Nanobody variants against a ClpX-type ZB domain-containing protein

The surface the nanobody covers on this bacterial ClpX-type ZB domain-containing protein has two parts. One is a helical stretch near the C-terminus, where charged and hydrophobic side chains lie together. The other is a patch of strand and loop rich in glutamine and cysteine.

Target sequence: MNKEKNLEVIESLQKTVEQMKIDDIEESPESAYESFQCQCCGEEKFLAGSVTYNEHLLCNECVLTAEISFALDKIKNIDELIASMEDKRFDNVYNSIFEQDDNANN

Starting nanobody: QVQLQESGGGLVQPGGSLRLSCAASGFTFSIDVMSWVRQAPGEGREWVSSISGLSKRIYYADSVKGRFTIARDNVKNTLYLLMDSLKSDDTAVYYCARIGSDGGVLSWGQGTQVTVSS

In silico complex, binder last:
């Protein structure tokens, strides 16, 4: 394992993906405050630095996660990352259902 | 603005079937976990079923397992609940719910009444 090489790759991607966001804002200032629901993390995010992978629009933070995951061979396609994030969201619902059996919080 | 509108409820005899629909708008339907929740008269809310955005994860309450089927159509932005072998205990108002990434409810529908009576 080459930790120095991986750190250099991660740092380079961080700079590149941040620059994409900056470039989007320079080209279209509205992208800094126009929002959308990220198809990867599921959160409301701004358009600046977003990228479409296989028809899925990802926010700038998830773009960075995807590119690091590709560069380190952690995923073979974007659908693997999206599926793992969907599983996480579903697990949160499952945990909420169990914690409601003695207390109707809604 | 987010809207969830349930339909398909009604009066049915025990052993009968119904299909509930929930039409969704104002958000990216294909991302969020969607759920059906029911509330019988004078009782608390009961979680019936949940389905993930890509339909790869599904949960059913034990009381409906084997009798109810949840499905979603991400092209039509519609959530379904197919109810078979209905019992009087299934009588309730059925709500669809949009669930956030932290597991909390982001939006509720208005509800549709299901009455199972002989």
């Amino acid at each position: 394992m080459n930790k120095e090489k991986n750190l250099e790759v991660i740092e380079s991607l961080q700079k590149t993906v941040e620059q994409m966001k900056i470039d989007d804002i320079e080209e279209s200032p509205e992208s800094a405050y126009e929002s959308f629901q990220c198809q990867c993390c599921g959160e409301e995010k701004f358009l600046a630095g977003s990228v479409t992978y296989n028809e899925h629009l990802l926010c700038n933070e998830c773009v960075l996660t995807a590119e690091i995951s590709f560069a380190l061979d952690k995923i073979k396609n974007i659908d693997e990352l999206i599926a793992s994030m969907e599983d996480k969201r579903f697990d949160n619902v499952y945990n909420s259902i169990f914690e409601q059996d003695d207390n109707a919080n809604n | 603005q987010v809207q969830l509108q349930e339909s398909g409820g009604g009066l049915v005899q025990p052993g009968g079937s119904l299909r509930l629909s929930c039409a969704a708008s104002g958000f990216t339907f294909s991302i969020d976990v969607m759920s059906w929740v029911r509330q019988a008269p004078g009782e608390g809310r009961e979680w019936v079923s949940s389905i993930s955005g890509l339909s790869k994860r599904i949960y059913y309450a034990d009381s409906v397992k084997g009798r109810f089927t949840i499905a979603r159509d991400n092209v039509k932005n519609t959530l379904y609940l197919l109810m078979d072998s209905l019992k009087s205990d299934d009588t309730a108002v059925y709500y669809c719910a949009r669930i956030g990434s932290d597991g909390g409810v982001l939006s509720w529908g208005q509800g549709t009444q299901v009455t199972v009576s002989s």

Every structure and ranking here comes from computation, and none from measurement. Residues are numbered sequentially along each chain, without an antibody numbering scheme. Each candidate is made from and compared with the parent, the best design so far. The first parent is the starting nanobody, which has no reliable placement on the target.

1. V33R ranks lower than the parent. A small, branched CDR1 side chain becomes long and positively charged, but neither version is placed well enough for contacts to explain the drop.

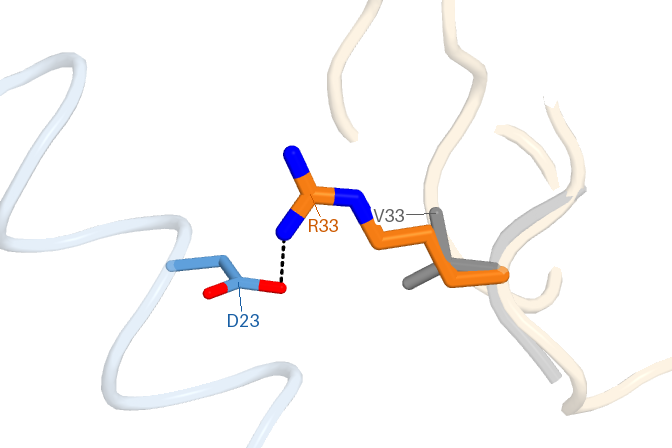
V33R near target Asp23, with the old binder laid onto the new pose, the old side chain gray, the new one orange and the target blue. In every panel, a dashed line is a polar contact in that particular model; the text counts only contacts that most of the models share.

2. I31A also ranks lower. Alanine removes most of the hydrophobic bulk at this CDR1 position. With the pose uncertain before and after, no particular lost contact can be blamed.

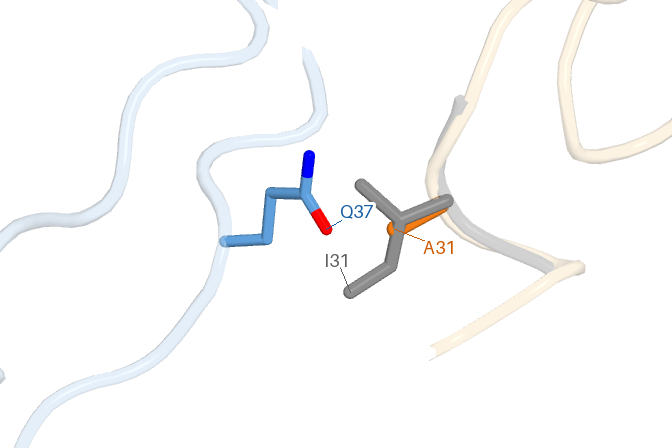
I31A beside target Gln37, with the old binder overlaid on the new pose.

3. S101K lowers the ranking. It exchanges a short hydroxyl side chain in CDR3 for a flexible, positively charged one, and the nanobody's position stays unresolved.

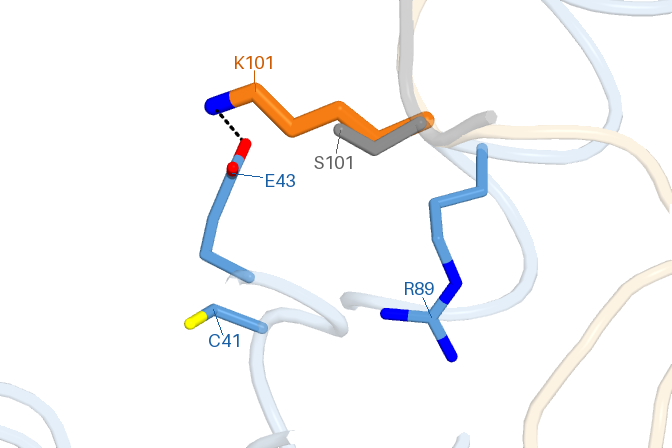
S101K with target Cys41, Glu43 and Arg89.

4. With V33F, the candidate ranks below the parent, again without a dependable pose. Phenylalanine keeps this CDR1 site hydrophobic but enlarges it. Since arginine also ranks lower, size may be the shared difficulty.

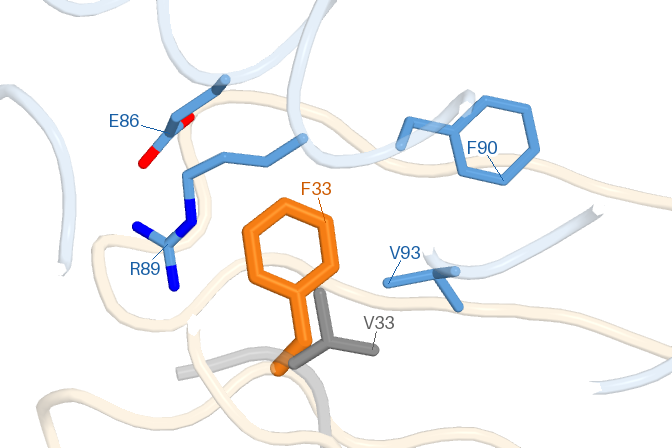
V33F among target Glu86, Arg89, Phe90 and Val93.

5. D32T comes out lower. Threonine removes a negative charge from CDR1 and adds a branch near the backbone, though neither residue has a trustworthy partner in these models.

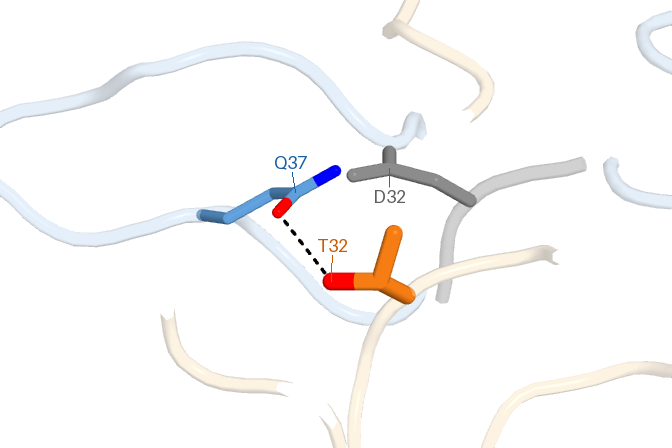
D32T next to target Gln37.

6. L54F + R57K + R98G ranks lower. CDR2 gains an aromatic ring and trades one basic residue for another, while the base of CDR3 loses an arginine. The placement remains unsettled, and the effects cannot be separated.

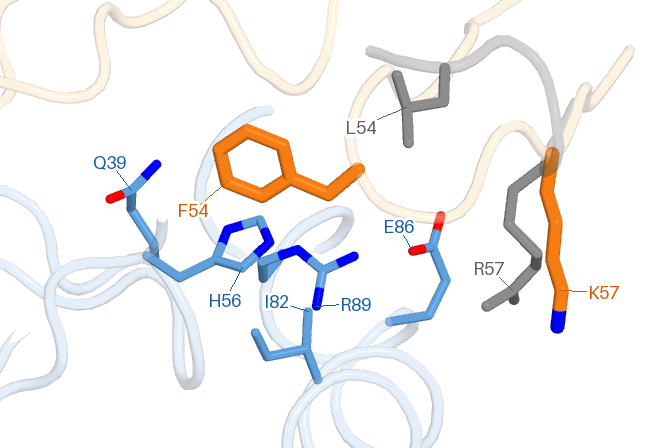
L54F + R57K with target Gln39, His56, Ile82, Glu86 and Arg89, the old binder superimposed on the new pose.

7. G53N + Y59F + G103Y falls below the parent. Glycines in CDR2 and CDR3 acquire side chains, and binder Tyr59 loses its hydroxyl. Reduced loop flexibility could matter, but there are no reliable contacts to support that reading.

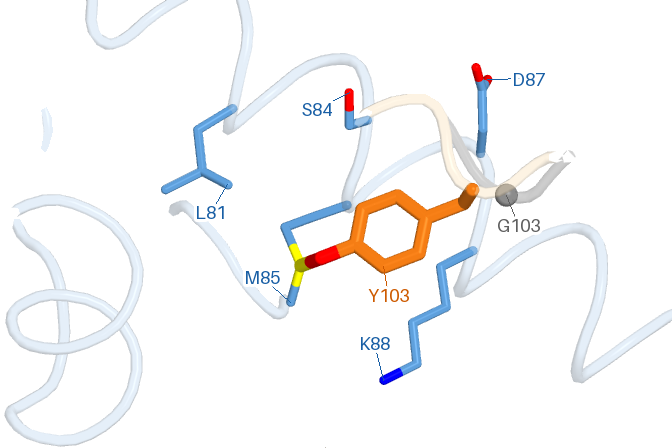
G103Y near target Leu81, Ser84, Met85, Asp87 and Lys88, with the old binder laid onto the new pose.

8. For V33Y + S52Y + V105A, the ranking is lower. Large rings enter CDR1 and CDR2, a CDR3 valine is trimmed, and the pose stays doubtful. The result fits a size limit at binder position 33 without isolating it.

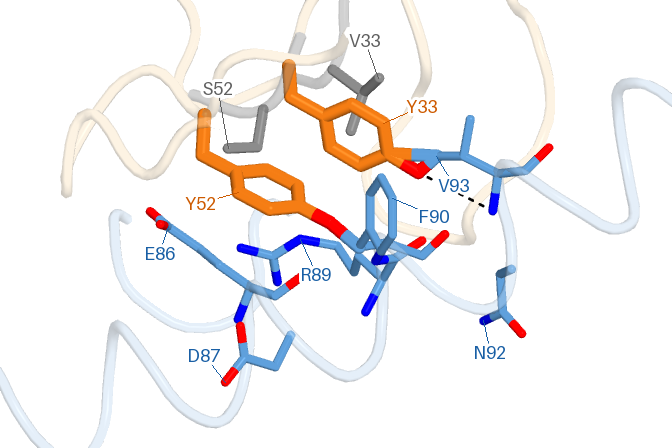
V33Y + S52Y among target Glu86, Asp87, Arg89, Phe90, Asn92 and Val93.

9. L54H ranks lower than the parent. A polar ring replaces an aliphatic side chain in CDR2, and the models are too uncertain to show why it fares worse.

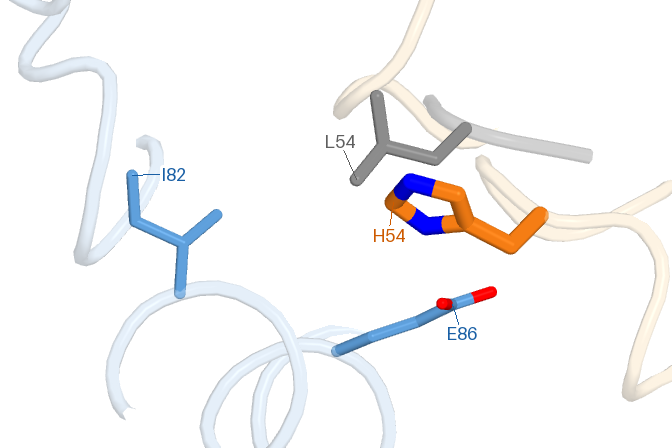
L54H beside target Ile82 and Glu86.

10. S101D moves the design down the ranking, with no credible pose emerging. Both charges now rank below serine at this CDR3 position, suggesting a preference for a small, neutral residue.

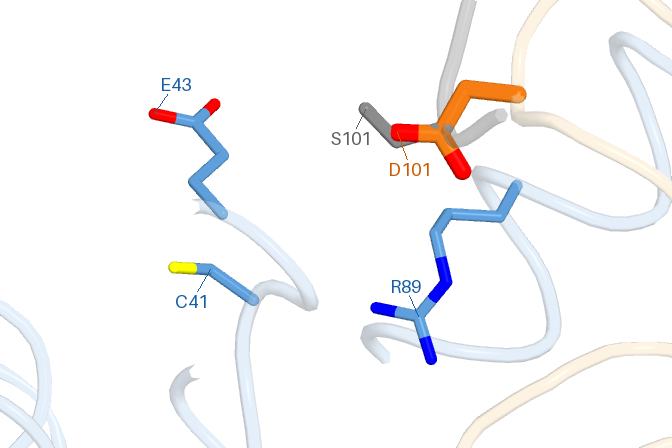
S101D with target Cys41, Glu43 and Arg89.

11. D32V + R57N + Y59V ranks lower. The candidate gives up an acid in CDR1 and both a positive charge and an aromatic ring in CDR2. Its ill-defined interface does not reveal which loss matters.

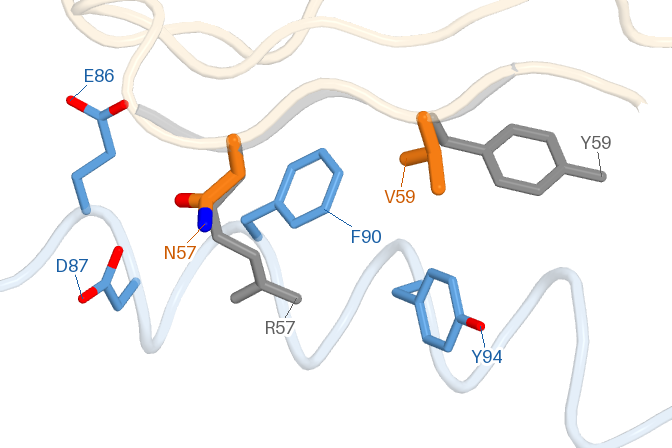
R57N + Y59V near target Glu86, Asp87, Phe90 and Tyr94, the old binder overlaid on the new pose.

12. I31A + K56L + S101F places lower, leaving the starting nanobody as the parent. It repeats the CDR1 truncation of candidate 2 and adds hydrophobic side chains to CDR2 and CDR3, which do not settle the pose.

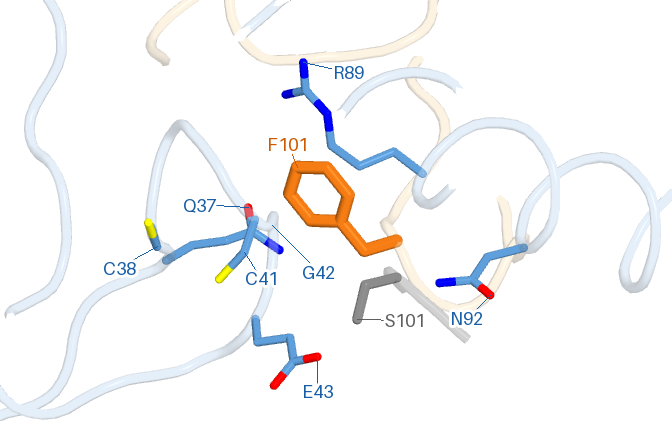
S101F with target Gln37, Cys41, Glu43, Arg89 and Asn92.

13. F27L + L54S + K56R ranks far higher and becomes the parent. An uncertain placement gives way to a defined interface. In CDR2, Ser54 hydrogen-bonds to target Glu86 through both backbone and side chain. Binder Arg56 forms salt bridges with target Glu86 and Asp87, rests against Ala83 and hydrogen-bonds to its backbone. A small hydroxyl plausibly suits this acidic stretch of helix better than leucine, and arginine's broad guanidinium group can engage more partners than lysine's amine. Leu27 in CDR1 makes no lasting target contact, but it could affect loop shape, so the gain belongs to the mutations as a set.

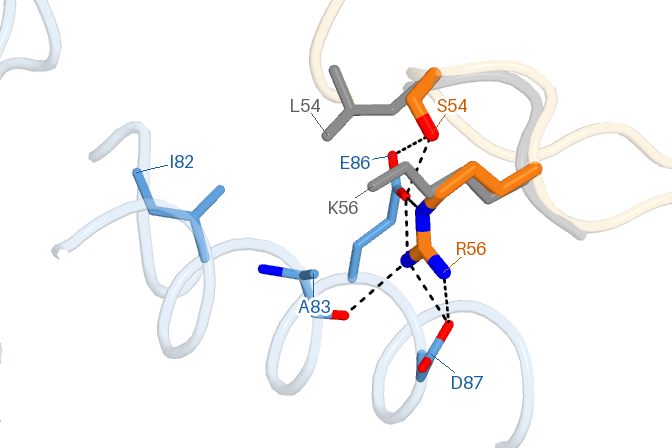
L54S + K56R with target Ile82, Ala83, Glu86 and Asp87.

14. I99S ranks higher and is carried forward. In the parent, Ile99 of CDR3 lies against target Val93, which the serine only grazes. Meanwhile, binder Val33 gains packing against target Arg89. The smaller residue may let CDR1 settle closer to the helix, repaying the local loss of contact.

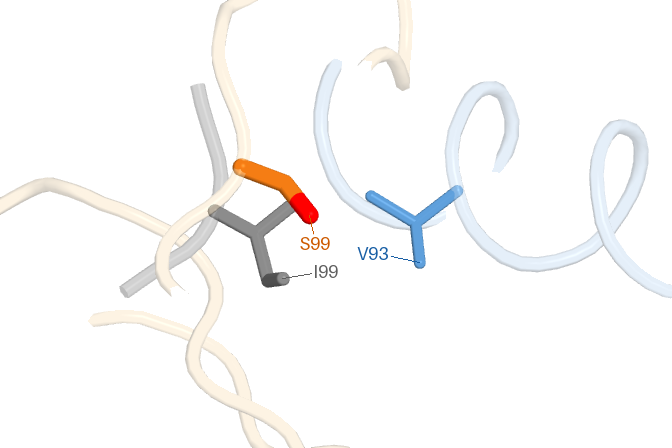
I99S next to target Val93.

15. I51F + S54H + I58M ranks far lower, and the parent stands. With these CDR2 mutations, the nanobody can no longer be placed reliably. The parent's Ile51 and Ile58 only brush target Phe90, whereas its Ser54 hydrogen-bonds to Glu86. Losing that serine is a plausible cause, although replacing the isoleucines could also disturb the loop's support.

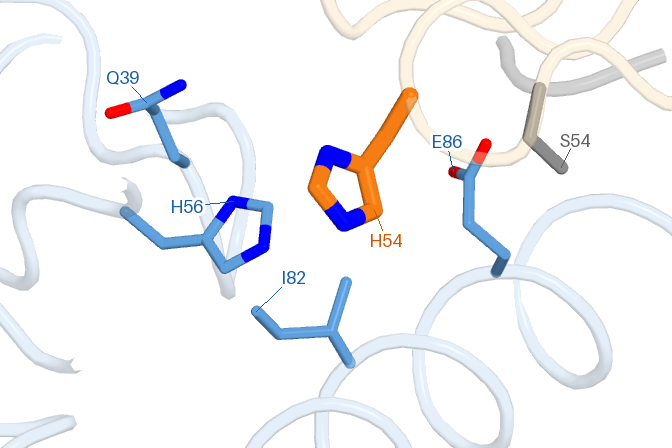
S54H with target Gln39, His56, Ile82 and Glu86.

16. R56Y + R57K + Y59L, all in CDR2, ranks lower and is not kept. Tyr56 merely skims target Glu86 and Asp87, losing the arginine's salt bridges and its hold on Ala83. Binder Lys57 retains the salt bridge to target Asp91 and contact with Phe90, but its bridge to Asp87 is reduced to packing. Binder Leu59 still meets target Phe90 and Tyr94 but no longer reaches Ile97. A new hydrogen bond from binder Ser52 to target Glu86 apparently cannot offset the combined loss of charge pairing and hydrophobic coverage.

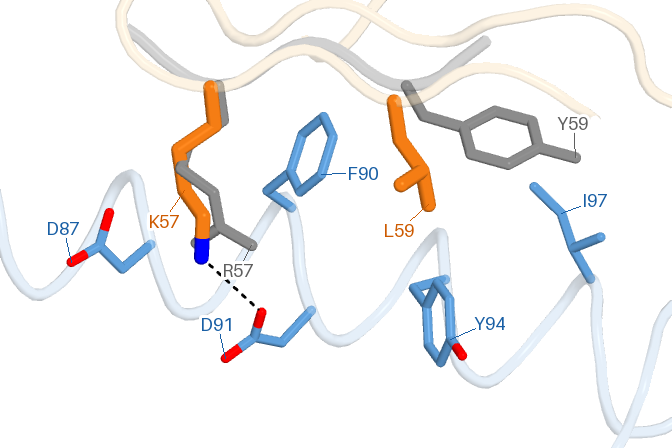
R57K + Y59L among target Asp87, Phe90, Asp91, Tyr94 and Ile97.

The best design overall is candidate 14, carrying F27L + L54S + K56R + I99S. It ranks far higher than the start, and its interface is predicted with moderate confidence.

Final sequence: QVQLQESGGGLVQPGGSLRLSCAASGLTFSIDVMSWVRQAPGEGREWVSSISGSSRRIYYADSVKGRFTIARDNVKNTLYLLMDSLKSDDTAVYYCARSGSDGGVLSWGQGTQVTVSS

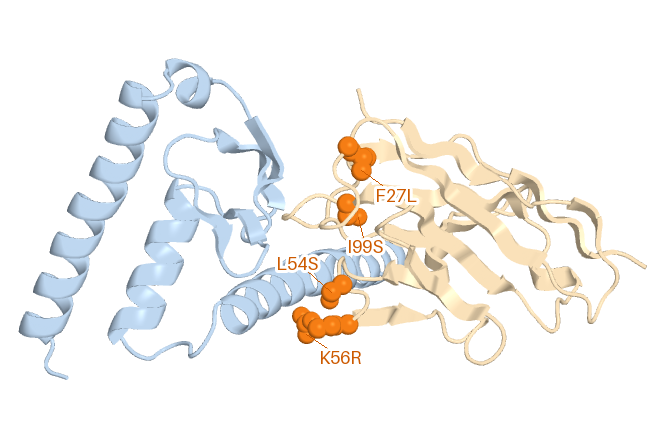
The final complex, with the target pale blue, the binder pale orange and side chains that differ from the start as orange spheres.

The predictions favor a CDR2 that meets the target's acidic helix with hydrogen-bond donors and positive charge. Binder Gly53 and Ser54 hydrogen-bond to target Glu86, while binder Arg56 pairs with target Glu86 and Asp87, and binder Arg57 with target Asp87 and Asp91. The adjoining hydrophobic surface appears to suit aromatic cover: binder Tyr59 spans target Phe90, Tyr94 and Ile97, and framework Trp47 also lies against Ile97. The mutations tried at positions 53, 56, 57 and 59 all come in groups, so these individual preferences are inferred.

Elsewhere, the predictions mostly favor compact side chains. Binder Val33 fits against target Arg89, Phe90 and Val93, and serine outranks isoleucine at binder position 99. Binder Ser101 links the two parts of the site, hydrogen-bonding to target Cys41, Glu43 and Asn92 while touching Arg89. With both an acid and a base nearby, either charge at that position might meet repulsion. At the glutamine patch, binder Ile31 supplies hydrophobic bulk against target Gln37 and Gln39, and binder Asp32 provides a hydrogen-bond partner for Gln37.

The single mutations, all compared while the pose is uncertain, argue against enlarging binder Val33, trimming Ile31, replacing Asp32 with threonine or charging Ser101. Every candidate with a ring at position 54 also ranks lower. For predicted binding, the favored pattern is small residues at positions 33, 54, 99 and 101, arginines facing the acids, and a tyrosine across the hydrophobic face of the helix.